# Designing a minibinder against TraM

The target is the conjugal transfer protein TraM from Ferrovibrio sp.

Target sequence: MTDQAAFEPISKQEVRTMLLAEHGVAVGEDDPILMSVTLHTAFMGDLARSLEAHRKAQNESFERAVVGVVESVTQSANKLRDALLDGAVRSVLNGVAQQSEALGTLQSKTKSQLIAQAVLTSLNWAAVITFFFILK

Starting binder: SKEEIRALIKFIEFLIELNEEAIKFHKRAAKEAARRAREAGGGPEYEEAMAEYEQNVEFKTENQGFVALFKFMLKILREKLAQ

Predicted starting complex, target first:
């Protein structure tokens, strides 16, 4: 019953269980559909390992410079798995708070003020659009 | 769903606070720009200060409009949540 496919690799057994539970179809261990799952998982695993190794070799000199941002993005992604719409809205608000904070540190002259107001105006319109979508 | 309505209410409440802070900021910035325009009396410094004044007044008015709209939207959302 744990269906977290977006952020964890799905095993063959999880796919077999899902197909049986949802469609009443018993799929054999050697079914080509299950091989596709295995291939995708293996490729994504290799890609992730290659990207991480490259990142480590390249980023050892400045990893601290971006650790906070990467950590926040990772935490937001993990929290989305627990969330309904309320969590999705919360993740957007957290991202906005981070951007507002960054704009605050860059705020020195008129250009920073314009960027901050543009962001606020965009958020205001997003709320209006969401309101009409929900009440339709 | 009621969960979506609750999330939107929280978001709108947060935006009202942000817009009210922006209104305060733009009021102060407009006042400062007007002071600099009076001190400059004319020329490029005057024109820059007046442009800044007008921009802040425009942004303040926009933020005030959104606050009013959001308060109306909150009333509707809270009534819908109570059904």
């Amino acid at each position: 019953m744990t269906d977290q496919a977006a952020f964890e690799p799905i095993s063959k057994q999880e796919v077999r269980t899902m197909l049986l539970a949802e469609h009443g179809v018993a799929v054999g261990e050697d079914d080509p559909i299950l091989m596709s799952v295995t291939l995708h998982t293996a490729f994504m695993g290799d890609l992730a390992r290659s990207l991480e190794a490259h990142r480590k070799a390249q980023n050892e000199s400045f990893e601290r410079a971006v650790v906070g941002v990467v950590e926040s993005v990772t935490q937001s992604a993990n929290k989305l798995r627990d969330a309904l719409l309320d969590g999705a809205v919360r993740s957007v608000l957290n991202g906005v708070a981070q951007q507002s904070e960054a704009l605050g540190t860059l705020q020195s002259k008129t250009k920073s003020q314009l960027i901050a107001q543009a962001v606020l105006t965009s958020l205001n319109w997003a709320a209006v659009i969401t309101f009409f979508f929900i009440l339709k | 769903s009621k969960e979506e309505i609750r999330a939107l209410i929280k978001f709108i409440e947060f935006l009202i606070e942000l817009n009210e802070e922006a209104i305060k900021f733009h009021k102060r910035a407009a006042k400062e720009a007007a002071r600099r325009a009076r001190e400059a009396g004319g020329g490029p410094e005057y024109e820059e200060a007046m442009a800044e004044y007008e921009q802040n007044v425009e942004f303040k008015t926009e933020n005030q409009g959104f606050v009013a709209l959001f308060k109306f939207m909150l009333k509707i959302l809270r009534e819908k949540l109570a059904q």

All structures and binding effects here are computed estimates that only experiments could confirm.

## The middle of the interface

Trial 1 is F14L + L18I + A29N + F70H. In the binder's first helix, F14 and A29 have no steady contacts and L18 touches the target's L120. F70, in the second helix, lies against the target's N124 and A127.

The modelled interface improves, and this becomes the working design. The binder shifts, placing L14 against the target's A77, N78 and R81, and I18 against A77, L80, R81 and L120. H70 hydrogen-bonds to target N124, while N29 only grazes Q113. Engaging another helical stretch of TraM probably contributes, though no single substitution can be credited.

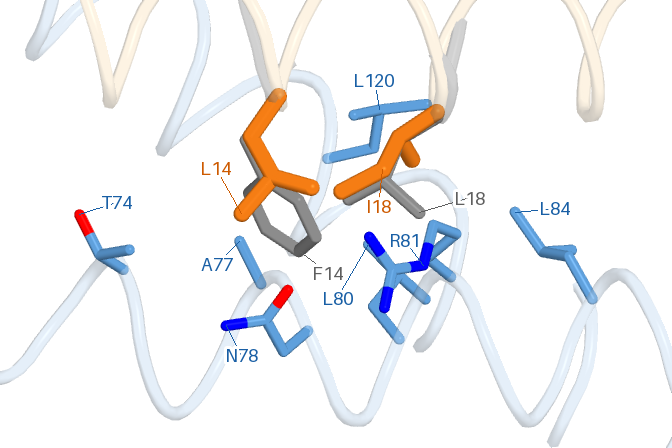
L18I and F14L near target A77, L80, R81 and L120, with the old binder laid onto the new pose, old side chains in gray, new ones in orange and target residues in blue. Throughout, dashed lines are the polar contacts of just the one model drawn; the text follows the consensus of the predictions, so the two can differ.

Trial 2, E21I + L69F + K80Y, changes residues resting on the target's L85, V128 and L135, respectively. Predicted affinity is essentially unchanged, so the working design stays. Each replacement keeps its partner, and F69 also reaches target F132, without evident benefit.

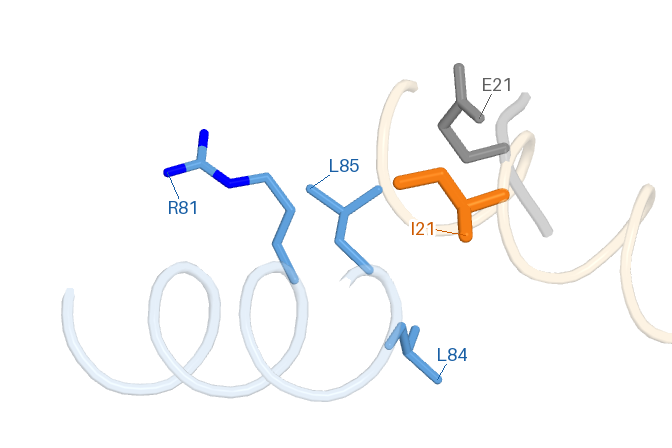
E21I beside target R81, L84 and L85.

Trial 3 is I18T + F25V + E62R. I18 sits among the target's A77, L80, R81 and L120, F25 touches its Q113, and E62 in the second helix hydrogen-bonds to its T121. The set is expected to reduce affinity and is dropped. In a shifted pose, T18 retains only L120, V25 has no steady partner, and R62 loses the hydrogen bond. The smaller side chains at 18 and 25 may leave too little nonpolar surface against TraM.

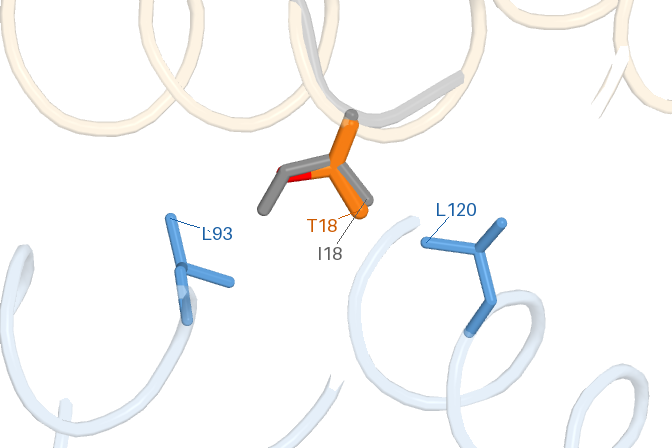
I18T with target L93 and L120, the old binder laid onto the new pose.

Trial 4, E17K + I18F + E21P, alters the same I18, along with E17, which forms a salt bridge with target R81, and E21, which touches target L85. Predicted affinity is lower. K17 and P21 make no steady contacts, and F18 merely brushes L120. Lysine cannot pair with arginine, and proline may distort the helix.

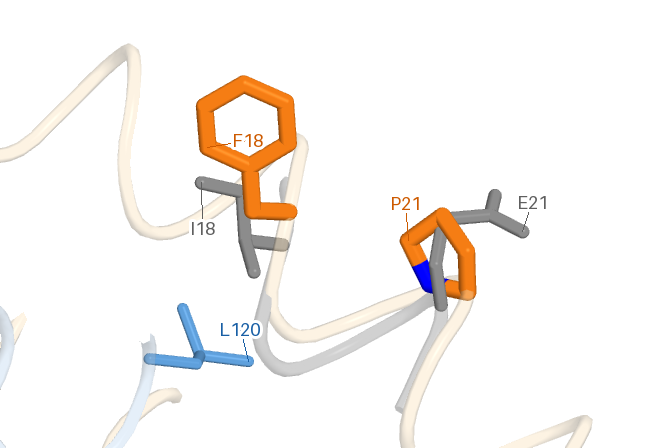
I18F and E21P with target L120, the old binder laid onto the new pose.

## The helix ends and the central contacts

Trial 5 is E4V + I18K + L77K. Besides I18, it replaces E4, which touches the target's I134 and like-charged E63, and L77, late in the second helix against the target's F131 and L135. The modelled interface deteriorates sharply, and no reliable binding arrangement emerges. Placing charged lysines at two largely nonpolar sites is a plausible cause.

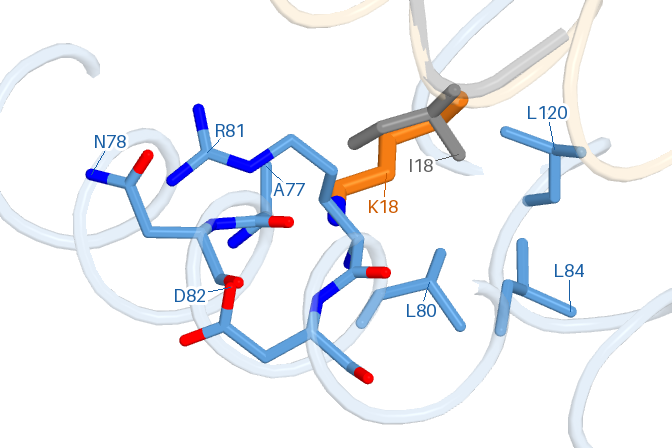
I18K near target A77, L80, R81 and L120, the variant laid onto the earlier design's pose.

Trial 6, E4A + E21M, removes the glutamates beside the target's E63 and I134 and beside its L85. The pair is expected neither to help nor to hurt, and is not kept. A4 still touches I134, and M21 spans L84 and L85. Apparently, relieving the charge repulsion and extending this nonpolar contact are not enough.

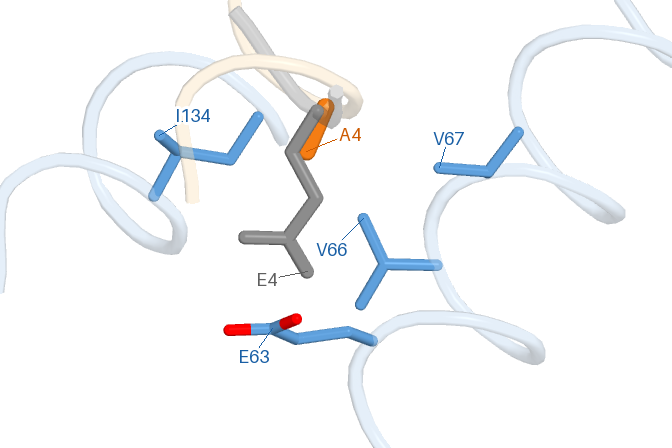
E4A near target E63, V66, V67 and I134.

Trial 7 is E21K + F66L. E21 lies on target L85, and F66, midway along the second helix, lies on target N124 and W125. Predicted affinity is much lower, and the binder cannot be placed with confidence. Leucine may be a poor substitute for an aromatic ring against tryptophan, although the lysine could also be responsible.

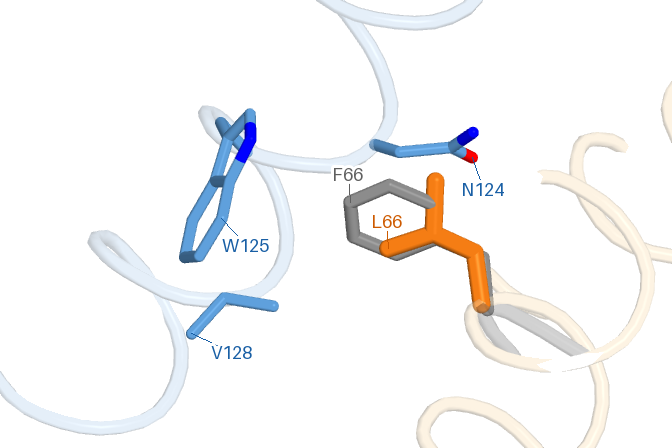
F66L near target N124, W125 and V128, the variant laid onto the earlier design's pose.

## Around the target's Q117 and N124

In trial 8, A22S + F59Y, the first helix's A22 lightly touches target L84 and L120, while the second helix's F59 rests on target L114 and Q117. These substitutions are expected to hurt. S22 grazes Q117 and L120, Y59 loses L114, and several first-helix contacts disappear. Each substitution adds a hydroxyl near leucines, which may suit those surroundings poorly.

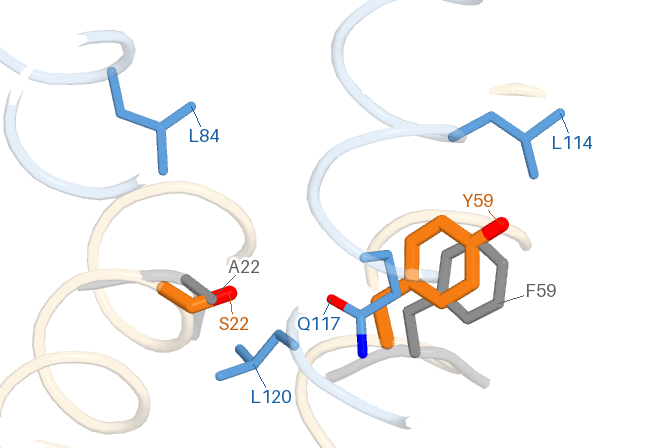
F59Y and A22S with target L84, L114, Q117 and L120.

Trial 9 is L14S + N63H + H70L + L77F. Binder N63 and H70 hydrogen-bond to the target's Q117 and N124. L14 touches the target's A77, N78 and R81, and L77 its F131 and L135. The modelled interface deteriorates severely, leaving no trustworthy pose. Leucine cannot supply H70's hydrogen bond and serine offers little packing surface, but the individual effects cannot be separated.

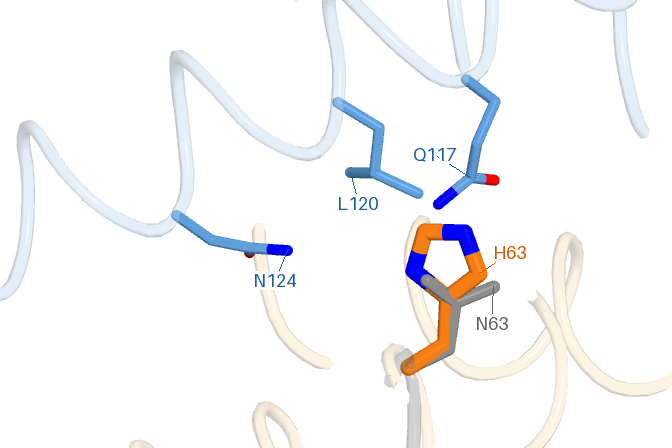
N63H near target Q117, L120 and N124, the variant laid onto the earlier design's pose.

## Along the binder's first helix

Trial 10 is E4A + F11L + E21I. E4 touches the target's E63 and I134, and E21 its L85. F11 lies between the target's V70, V73 and T74 and its L123 and A127.

The combination is expected to enhance affinity and becomes the working design. A4 keeps I134, I21 keeps L85, and L11 rests on V70, V73 and T74. Binder S1 and F25 gain contacts with target E63 and A88, respectively. Because E4A and E21I appeared in neutral trials, F11L is the likeliest contributor, perhaps letting the helix settle better, but it is never tested alone.

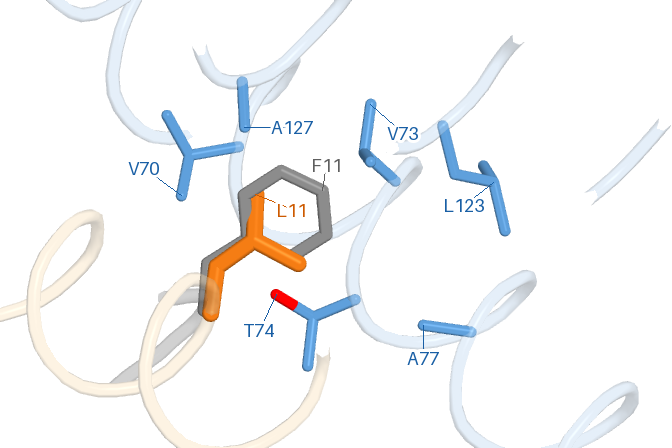
F11L among target V70, V73, T74, L123 and A127.

Trial 11 is A4K + L14F + F59I + F66A. On the target, A4 touches I134, L14 touches A77, N78 and R81, F59 touches L114 and Q117, and F66 touches N124 and W125. Predicted affinity falls steeply. Although K4 gains a salt bridge with E63 and F14 keeps its partners, I59 loses L114 and A66 scarcely reaches N124. Losing the second helix's aromatic packing probably outweighs the new charge pair.

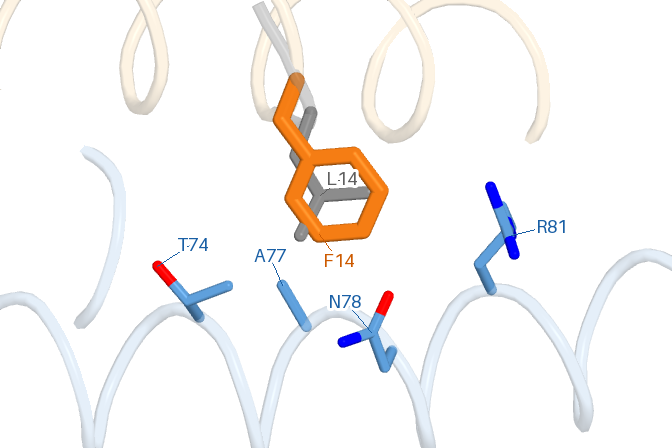
L14F beside target T74, A77, N78 and R81.

Trial 12, I18Y + N29Q, replaces the isoleucine among target A77, L80, R81 and L120 and the asparagine grazing target Q113. It is expected to reduce affinity greatly. Y18 holds only L80 and L120, Q29 has no steady partner, and binder L14 loses R81. As in trial 4, a ring at 18 seems to fit less well than isoleucine.

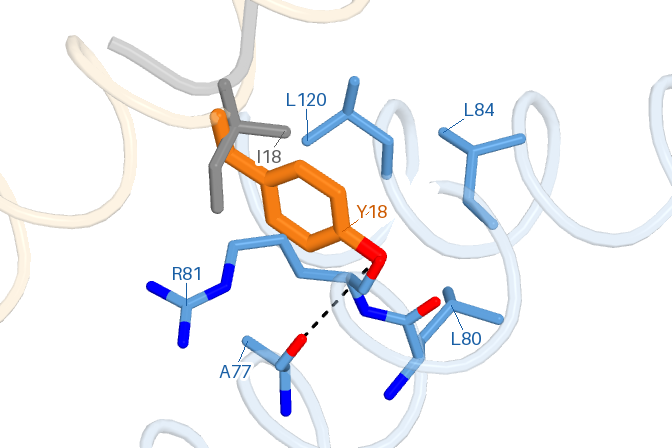
I18Y near target A77, L80, R81, L84 and L120.

Trial 13 is S1G + L8S. S1, at the binder's tip, touches target E63, and L8 lies against target T130, F131 and I134.

Predicted affinity is higher, and the working design takes both substitutions. S8 makes only light contact with target V70 and I134, but G1 and A4 form backbone hydrogen bonds with E63, and L11 reaches A127. Less bulk may let this end sit closer to TraM, although the contacts do not show which substitution matters.

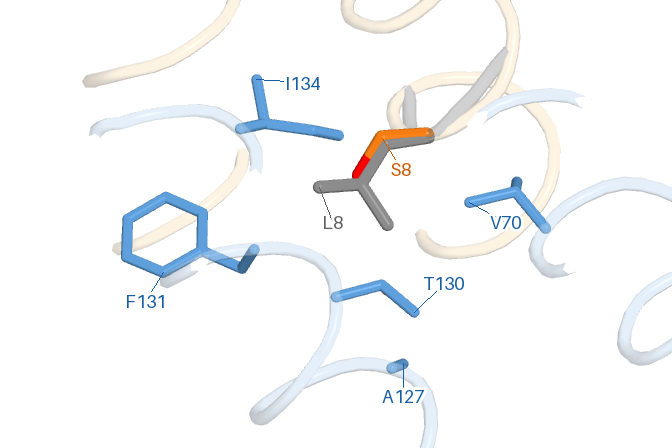
L8S near target V70, T130, F131 and I134.

## Contacts from both binder helices

Trial 14 is F59I + E62Y + F66K + I76T, all in the second helix. F59 rests on the target's L114 and Q117, E62 hydrogen-bonds to its T121, F66 covers its N124 and W125, and I76 touches its F131 and L135. The set is expected to hurt badly. T76 keeps its partners, but I59 loses L114 and Y62 makes only glancing contacts. K66 takes over the bond to T121 while losing W125, again suggesting that a polar interaction cannot replace the aromatic packing.

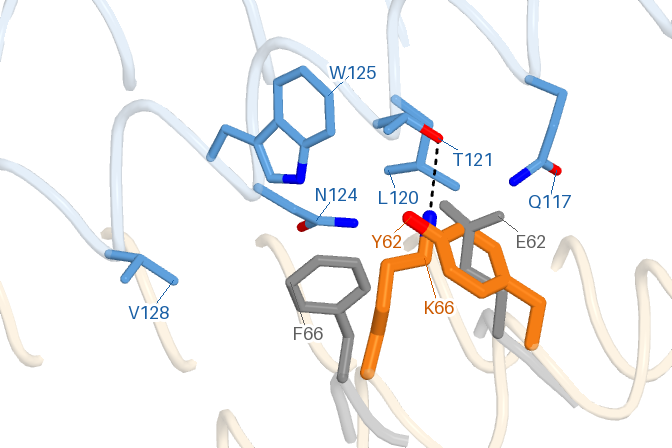
F66K and E62Y with target Q117, T121, N124 and W125.

Trial 15 is A4K + E17P. A4 touches target E63 and I134, with a backbone hydrogen bond to E63, and E17 pairs with target R81. The modelled interface deteriorates. K4 adds contact with V66 but loses the hydrogen bond, and P17 has no steady partner. The broken salt bridge and a proline within the helix are both plausible causes.

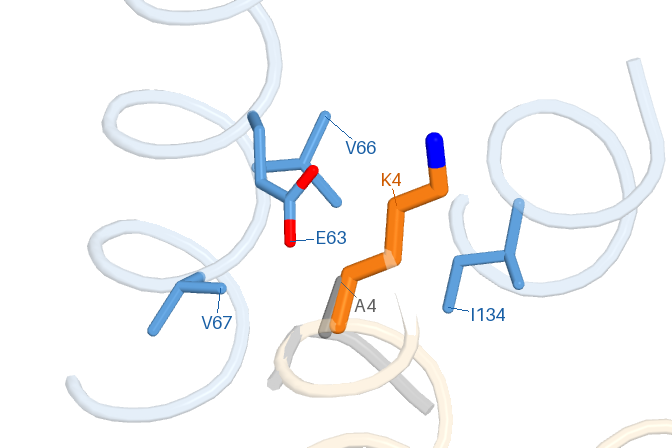
A4K near target E63, V66, V67 and I134.

Trial 16 is L14F + N19H + I21D. L14 touches the target's A77, N78 and R81, N19 touches its L120 and hydrogen-bonds to its N124, and I21 rests on its L85. Predicted affinity is far lower, with no dependable pose. Histidine may miss asparagine's bonding geometry, and aspartate offers little to a leucine surface, though there are no modelled contacts to confirm either idea.

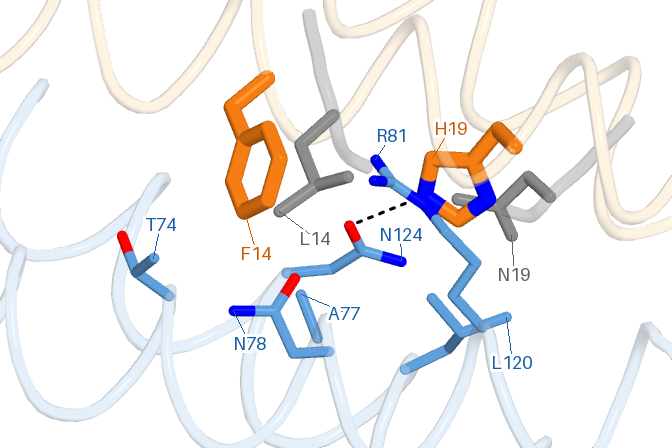
L14F and N19H near target A77, R81, L120 and N124, the variant laid onto the earlier design's pose.

Trial 17 is A22Q + N63S + F72W. A22 grazes target Q117 and L120, N63 hydrogen-bonds to Q117, and F72 has no steady partner. Predicted affinity holds about level, and the working design stays. Q22 packs against target L84 and L120 and W72 against F131, possibly offsetting the hydrogen bond that S63 gives up.

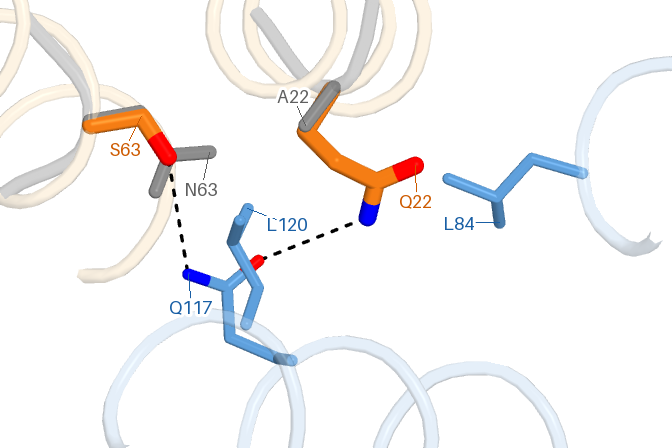
A22Q and N63S with target L84, Q117 and L120.

## What TraM asks of a binder

The best design comes from trial 13 and carries S1G + E4A + L8S + F11L + F14L + L18I + E21I + A29N + F70H. Its interface is confidently modelled, and its predicted affinity is far higher than the starting binder's.

Final binder: GKEAIRASIKLIELLIEINEIAIKFHKRNAKEAARRAREAGGGPEYEEAMAEYEQNVEFKTENQGFVALHKFMLKILREKLAQ

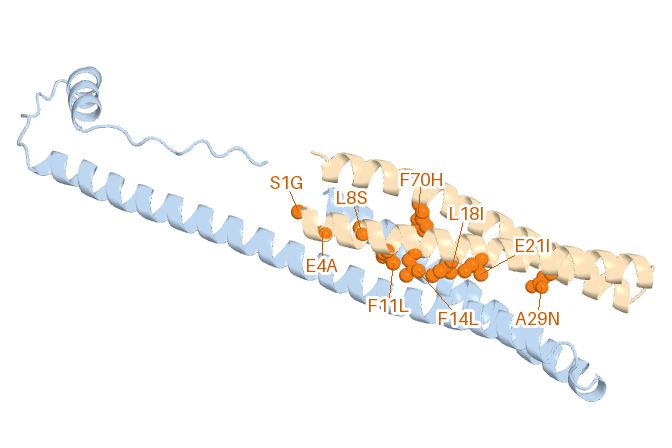
The final complex, with the target in pale blue, the binder in pale orange and side chains that differ from the start as orange spheres.

The predictions favor medium-sized aliphatic side chains along the binder's first helix: L11, L14 and I18, set against the target's helical face from V70 to R81. Position 21, on target L85, accepts glutamate, isoleucine or methionine. Small residues at 1, 4 and 8 accompany backbone hydrogen bonds to target E63.

On the second helix, they favor phenylalanine at 59 and 66, against target L114 and W125, and nonpolar M73, I76 and L77 around target F131. Polar pairings complete the interface: binder E17 with target R81, N19 and H70 with N124, H26 with Q117, and E62 with T121. The bond from binder N63 to Q117 appears replaceable.

The predictions argue against aromatic, polar or charged residues at 18, losing the phenylalanines at 59 or 66, prolines within the first helix, and lysines at nonpolar contacts. Since substitutions always come in groups, these preferences remain inferences, and added contacts alone do not guarantee higher predicted affinity.